# Mutating a minibinder against YgiN

The target is the quinol monooxygenase YgiN from Pseudomonas.

Target sequence: MFDQTVTQLALIRSRRGRSDELGAQLSTLLQPAHAAPGCLHCAVQRDAGDADLWLVHAVWSSRDALMSYLGSPQAQVFSVIIDNCSARELELRTLEGTFAAQEAAQRCAA

Starting binder: MELEIEARREGPDRLVIKFNFDKLEEPLSEEDRKALISLAHLAAKNDIHNIIDRVKRFFGDGVLIEVDKKGRVTIRIQ

Computed backbone of the complex, before any changes:
């Protein structure tokens, strides 16, 4: 019986002229996500060919870890998107599979 | 409130959910925000039937739901 990692991808499209602001706001999500139980990786990136499109991806050790995060107050992506009005679109995808991250996969911030 | 939500299957075990805030001109209430978060939960659980039921429960009769022949569900909250 295998525990598979789960990746949540968030694709966020900025409102006109708000891409840099959106990126700065999304970057505030990184430290809380890294601190969440079961988060193996989190990154915020902008599409190289579409300056209005941002991607936030987080890899979780299990589906249960992702589900616990989504139910917690630390699930800040909706607050960033909704409260600041910098984005016009949010798409969420959940991916499953084997994540081959070796010694560098676990970062424990104290 | 004008909010569009799309839920679609991408494979037998994956539900993609998309929120369009383009016409949203006011901040959401805390209750509405929690409702949207619960829809993200249901999408991560691949549970489209409960997404439809939850939207009707939270947002009432002002909800328009369309399902195309590919099973894509579009929800407009007015």
């Amino acid at each position: 019986m295998f525990d598979q990692t789960v990746t949540q991808l968030a694709l966020i499209r900025s409102r006109r002229g708000r891409s840099d602001e959106l990126g700065a706001q999304l970057s505030t999500l990184l430290q809380p996500a890294h601190a969440a139980p079961g988060c193996l990786h989190c990154a915020v990136q902008r599409d190289a060919g579409d300056a209005d499109l941002w991607l936030v991806h987080a890899v979780w050790s299990s589906r249960d870890a992702l589900m616990s995060y989504l139910g917690s107050p630390q699930a800040q992506v909706f607050s960033v998107i909704i409260d600041n009005c910098s984005a016009r679109e949010l798409e969420l995808r959940t991916l499953e599979g084997t994540f081959a991250a070796q010694e560098a996969a676990q970062r424990c911030a104290a | 409130m004008e909010l569009e939500i799309e839920a679609r299957r991408e494979g037998p075990d994956r539900l993609v959910i998309k929120f369009n805030f383009d016409k949203l001109e006011e901040p959401l209430s805390e209750e509405d925000r929690k409702a949207l978060i619960s829809l993200a939960h249901l999408a991560a659980k691949n549970d489209i039937h409960n997404i439809i039921d939850r939207v009707k429960r939270f947002f009432g009769d002002g909800v328009l739901i369309e399902v195309d022949k590919k099973g894509r569900v579009t929800i407009r909250i007015q």

All structures here are computer models, and every effect on binding is predicted from them rather than measured.

## Mutant 1: R14T

What does R14T do in the binder's second strand?

Result: It is predicted to boost binding, and this mutant becomes the incumbent. R14 rests against target L95 but lies near the positively charged target R93. Threonine contacts R93 instead, probably relieving repulsion.

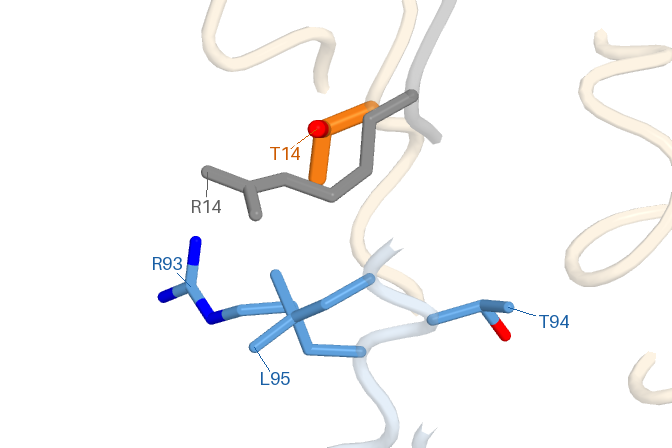
R14T beside target R93, T94 and L95, with the old side chain gray, the new one orange and target residues blue. The close-ups each come from a single predicted structure, whose polar contacts are dashed; the discussion ignores those that don't recur across predictions.

## Mutant 2: D22E, L36F, A44V

How does D22E in a loop fare with L36F and A44V in the first helix?

Result: The trio is computed to be favorable and joins the incumbent. E22 keeps the salt bridge to target R88 and pairs with its backbone. F36 reaches target I82 as well as F78. V44 extends beyond target M67 to L66, L70 and F78, and its backbone hydrogen bond moves from target R63 to T94. Fuller coverage of this hydrophobic surface may explain the gain, though no mutation is isolated.

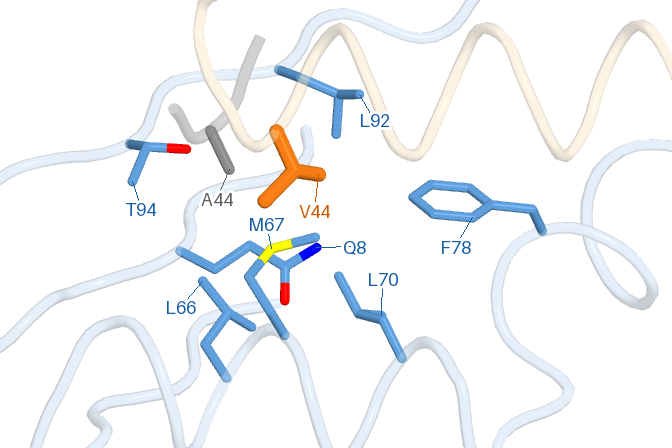
A44V among target L66, M67, L70, F78 and T94.

## Mutant 3: E2S, H41I, T74I

What follows from H41I in the first helix, E2S near the N-terminus and T74I in the fourth strand?

Result: They are expected to hurt, so the incumbent stays. H41 spans target L70 and F78, whereas isoleucine touches M67 and L70. Giving up F78 here may matter. Binder positions 2 and 74 have no lasting target contact before or after.

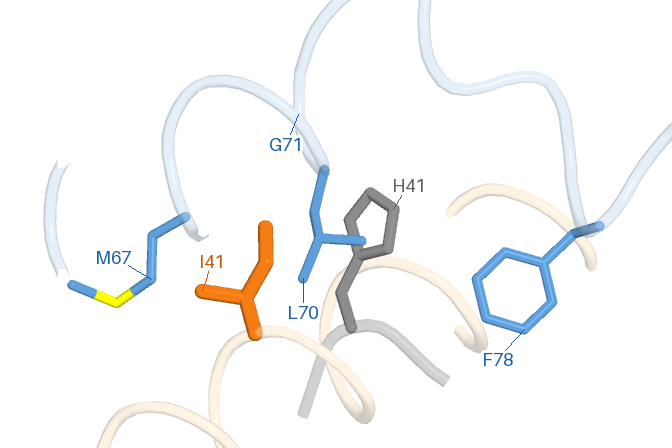
H41I with target M67, L70, G71 and F78.

## Mutant 4: L28P, F36H, V44T

How does the complex respond to L28P in a loop plus F36H and V44T in the helix?

Result: The set is predicted to destabilize it greatly and is dropped. P28 still meets target I82, and H36 meets target F78 and I82, but T44 retains only target L70. More polar side chains probably suit this oily patch poorly, although proline could also contribute.

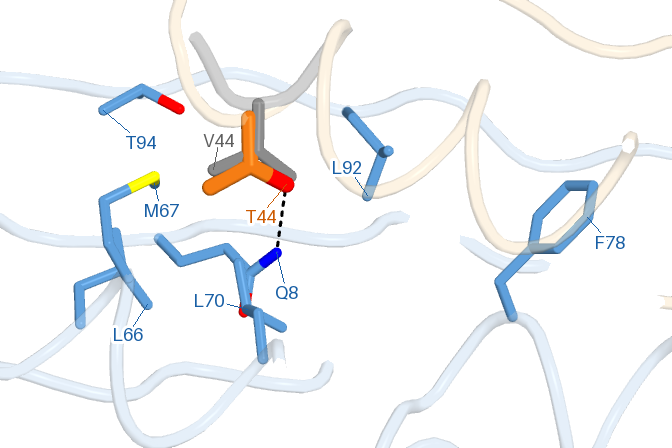
V44T amid target L66, M67, L70, F78 and T94.

## Mutant 5: F19Y, L24G, R33K

What happens with F19Y in the second strand, L24G in the following loop and R33K in the helix?

Result: Predicted binding diminishes sharply, and the incumbent stands. Y19 and G24 preserve backbone hydrogen bonds to target L90 and R15, respectively. K33 loses arginine's hydrogen bond to target S79 and salt bridge to D83, suggesting that charge alone may not replace arginine's reach and branched tip.

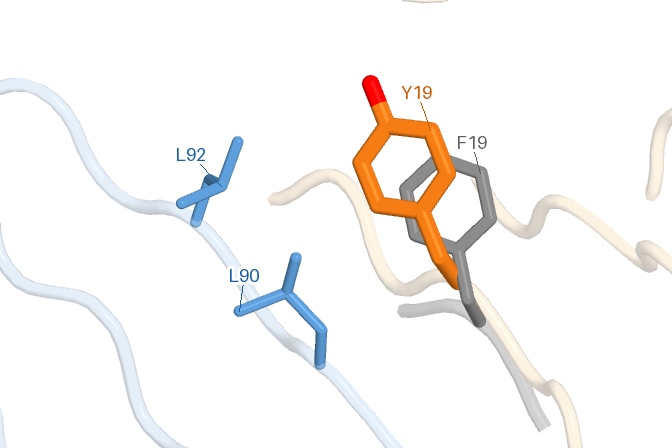
F19Y near target L90 and L92.

## Mutant 6: H41N

What does H41N do alone?

Result: It is computed to be unfavorable and is set aside. Asparagine keeps target F78 but loses L70, perhaps because it is too small to span both as the histidine ring does.

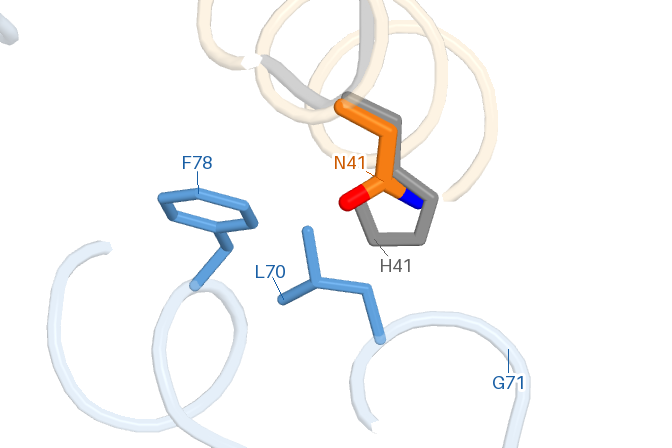
H41N beside target L70, G71 and F78.

## Mutant 7: K18M

How does K18M in the second strand compare with the incumbent?

Result: It is predicted to be neutral, and K18 stays. Methionine lies against target E89 and E91 as lysine does, without the salt bridge to E89. That bridge apparently adds little.

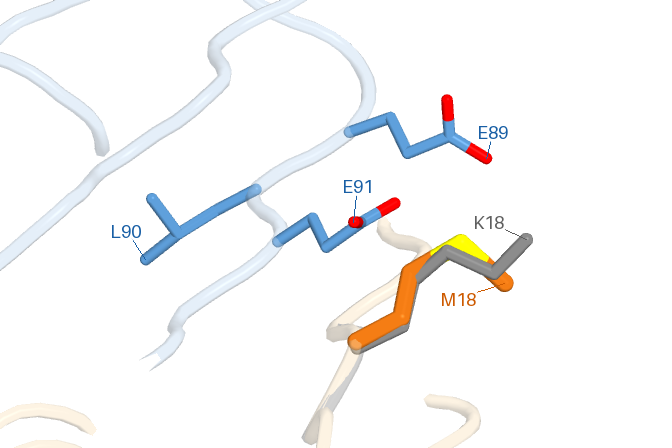
K18M opposite target E89, L90 and E91.

## Mutant 8: L15Q, I17V, R33Y

What comes of L15Q and I17V in the second strand, together with R33Y?

Result: This mutant is predicted to be strongly deleterious and is discarded. Q15 gains a backbone hydrogen bond to target T94, and V17 keeps the one to target L92. Y33 touches target S79 but lacks arginine's bonds to S79 and D83, a plausible part of the cost. Binder A40 and H41 also lose target F78.

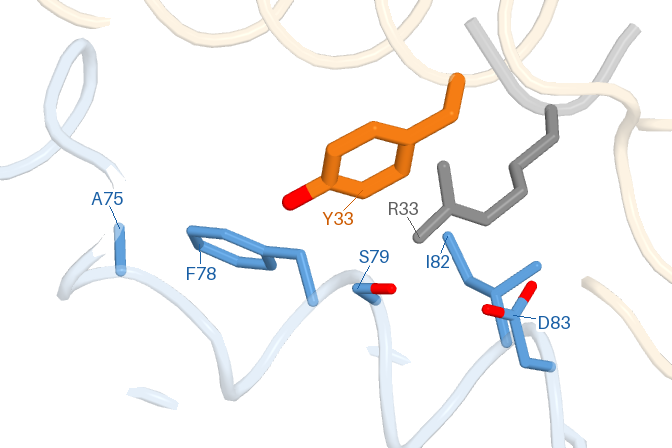
R33Y with target F78, S79, I82 and D83.

## Mutant 9: M1P

What is the effect of M1P at the binder's N-terminus?

Result: It is expected to hurt considerably, so M1 remains. Neither residue steadily contacts the target. Elsewhere, binder F21 loses target A87 and binder R33 sits less snugly against target D83, but the contacts do not explain so large an effect.

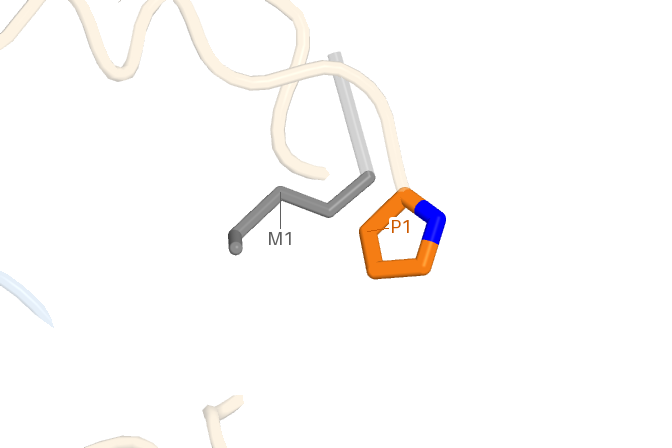
M1P, with no target residue close enough to draw.

## Mutant 10: A43S

Where does A43S in the first helix leave the design?

Result: It is computed to be highly unfavorable and is rejected. Alanine grazes target L92, and serine grazes L92 and T94. Neighboring binder V44 loses its contact with target F78 and its backbone bond to T94, so the added hydroxyl may disturb how the helix sits.

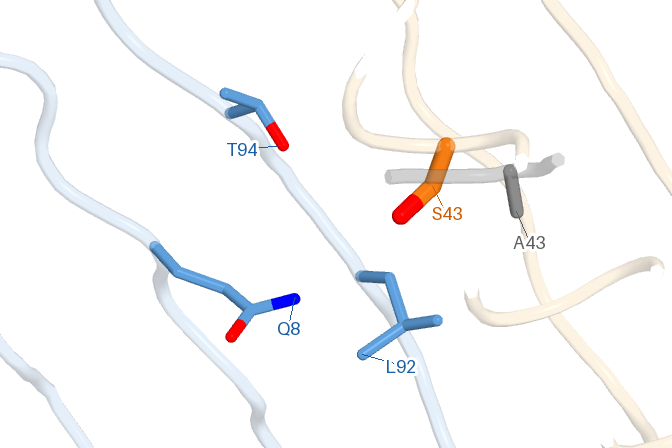
A43S near target Q8, L92 and T94.

## Mutant 11: L15I

How does L15I play out in the second strand?

Result: It is predicted to diminish binding markedly, and L15 stays. Leucine brushes target L92 and R93, isoleucine only L92. Other contacts shift, with binder H41 losing target F78, but none clearly accounts for the size of the penalty.

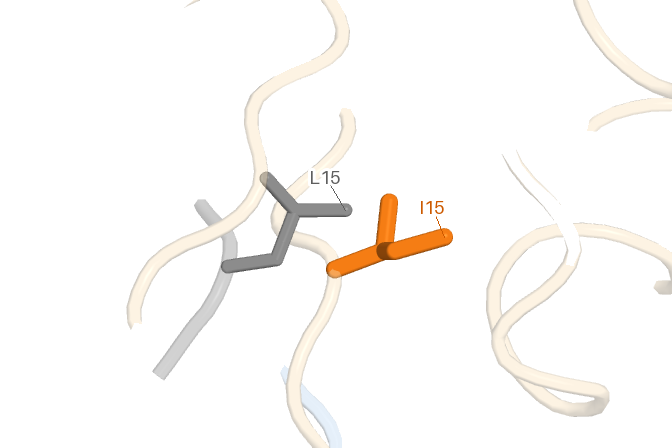
L15I, with no target residue near enough to show.

## Mutant 12: R8I, K18Q, A40V

What do R8I in the first strand, K18Q in the second and A40V in the helix do together?

Result: They are predicted to destabilize the complex severely and are not kept. The salt bridges from binder R8 to target E91 and binder K18 to target E89 vanish, though Q18 hydrogen-bonds to E91. V40 adds target L92, while binder H41 and V44 lose target F78. Lost charge pairing and crowding are both possible causes.

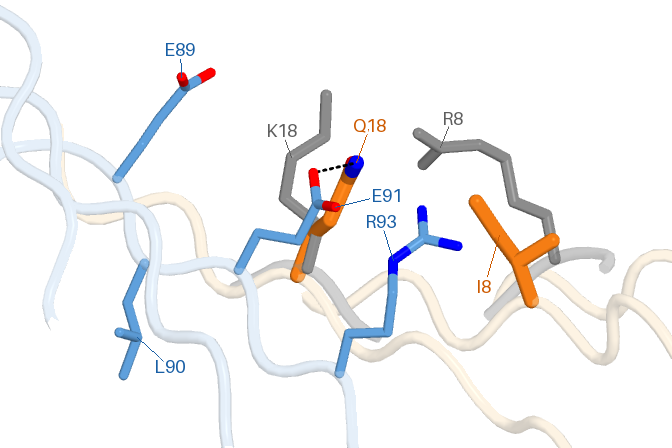
K18Q and R8I facing target E89, L90, E91 and R93.

## Mutant 13: H41I, D61G, K70E

How does H41I fare alongside the loop mutations D61G and K70E?

Result: The combination is predicted to be deleterious, leaving the incumbent unchanged. I41 again trades target F78 for M67, and binder D13 approaches the like-charged target E96. Neither loop position steadily touches the target before or after.

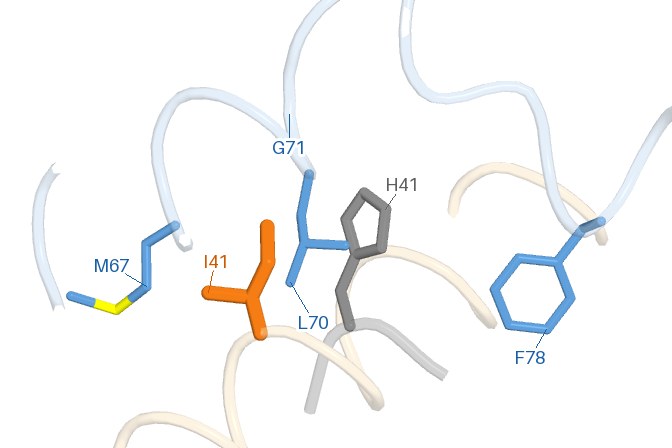
H41I among target M67, L70, G71 and F78.

## Mutant 14: V16K, F19I, L24M

What if V16K and F19I in the second strand accompany L24M?

Result: This is computed to be very unfavorable, and the incumbent holds. K16 places positive charge beside target R93, which loses its salt bridge with binder E10. I19 keeps the backbone bond to target L90 but no longer nestles against it. M24 touches target I82 and loses the backbone bond to target R15. Repulsion plausibly contributes, but these effects cannot be separated.

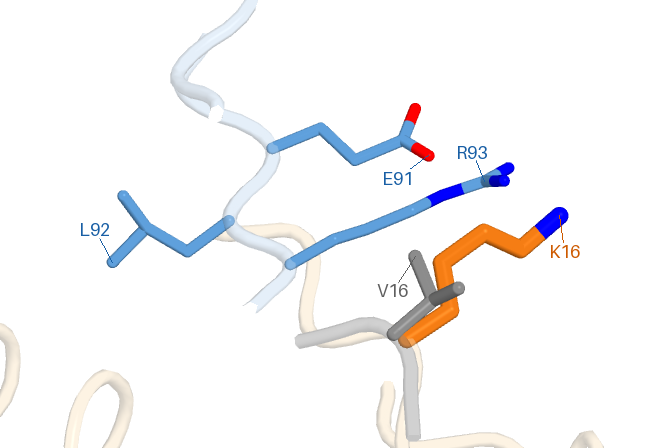
V16K opposite target E91, L92 and R93.

## Mutant 15: I37V, K45R, I51L

What comes of I37V and K45R in the first helix, with I51L in the second?

Result: Together they are expected to help, making this mutant the incumbent. V37 settles against target F78, which isoleucine only skims. R45 lies along target M67 as lysine does, and binder position 51 stays out of steady contact. A closer fit at F78 is possible, but no single mutation can be credited.

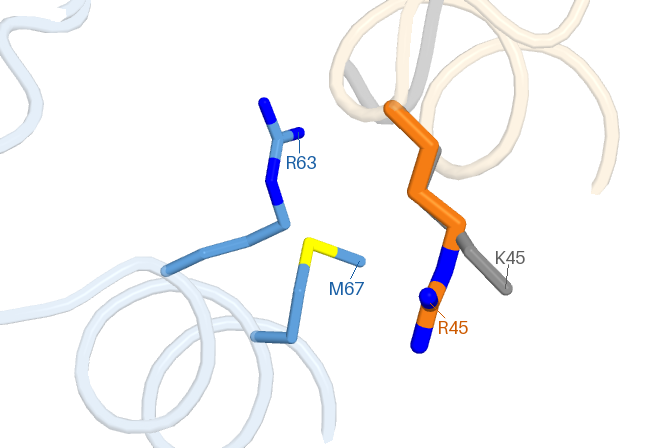
K45R beside target R63 and M67.

## Mutant 16: H41I

What does H41I do by itself in this incumbent?

Result: It is predicted to diminish binding, so H41 stays. Isoleucine again touches target M67 and L70 rather than L70 and F78, and binder R33 loses its salt bridge to target D83. Taken with H41N, this suggests histidine's value lies in spanning L70 and F78.

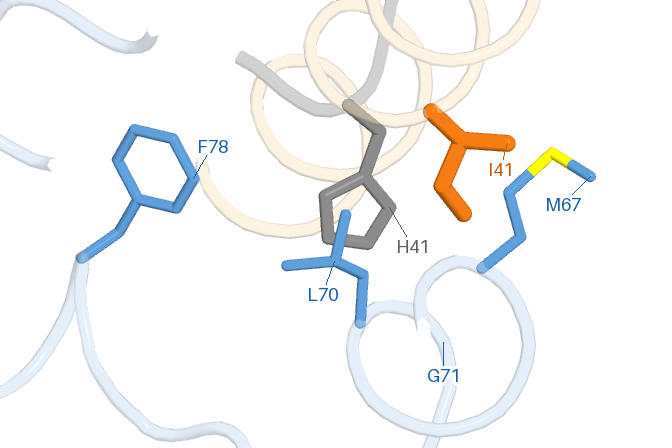
H41I next to target M67, L70, G71 and F78.

## Mutant 17: P27S

How does P27S fare in the loop before the first helix?

Result: It is expected to hurt substantially and is not adopted. Proline lightly touches target C85, while serine makes no lasting contact. Contacts rearrange elsewhere, with binder R8 losing its bridge to target E91 and binder L24 leaving target I82. Proline's rigidity may help position the loop.

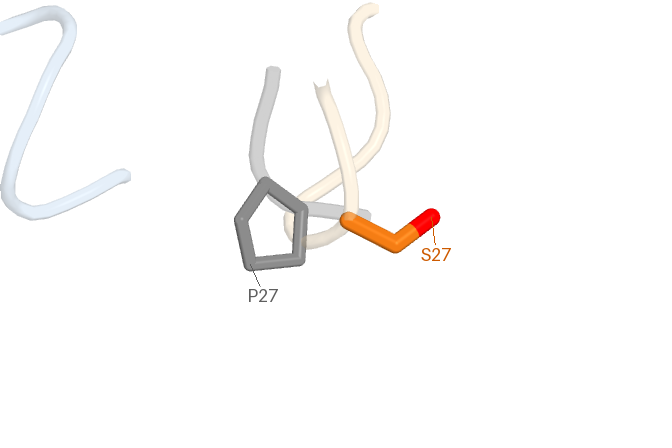
P27S, with the old binder laid onto the new pose and no target residue close enough to draw.

## The final design

Mutant 15 is the overall best, computed to be far more favorable than the start. It carries R14T, D22E, L36F, I37V, A44V, K45R and I51L.

Final binder: MELEIEARREGPDTLVIKFNFEKLEEPLSEEDRKAFVSLAHLAVRNDIHNLIDRVKRFFGDGVLIEVDKKGRVTIRIQ

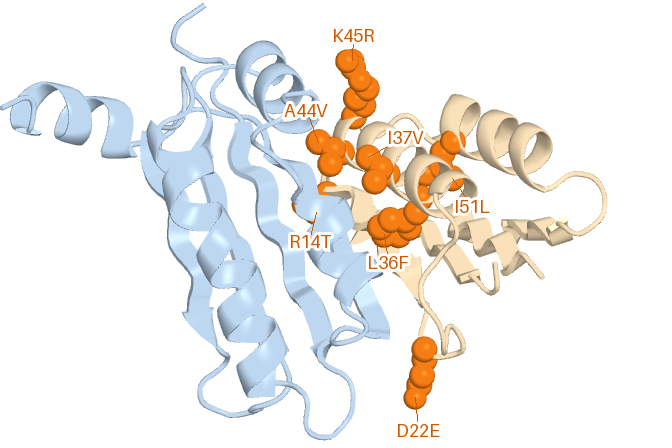
The final complex, with the target pale blue, the binder pale orange and side chains that differ from the start as orange spheres.

## What this target wants

The predictions favor a binder whose I17, F19, F21 and E22 pair with the backbone of target L92, L90 and R88. Around that strand, binder R8 and E10 complement target E91 and R93, while the charge on binder K18 appears dispensable. Uncharged residues seem preferable at binder positions 14 and 16, next to target R93.

They also favor nonpolar cover for target L66, L70, F78 and I82, supplied by binder F21, L24, L28, F36, V37, A40 and V44. Histidine at binder position 41 spans target L70 and F78, and arginine at binder position 33 reaches target D83.

The models disfavor H41I, H41N, A43S, L15I, P27S and M1P individually, so even positions with little target contact deserve care. Combined mutations argue, less directly, against replacing binder R33 or making binder positions 36 and 44 polar.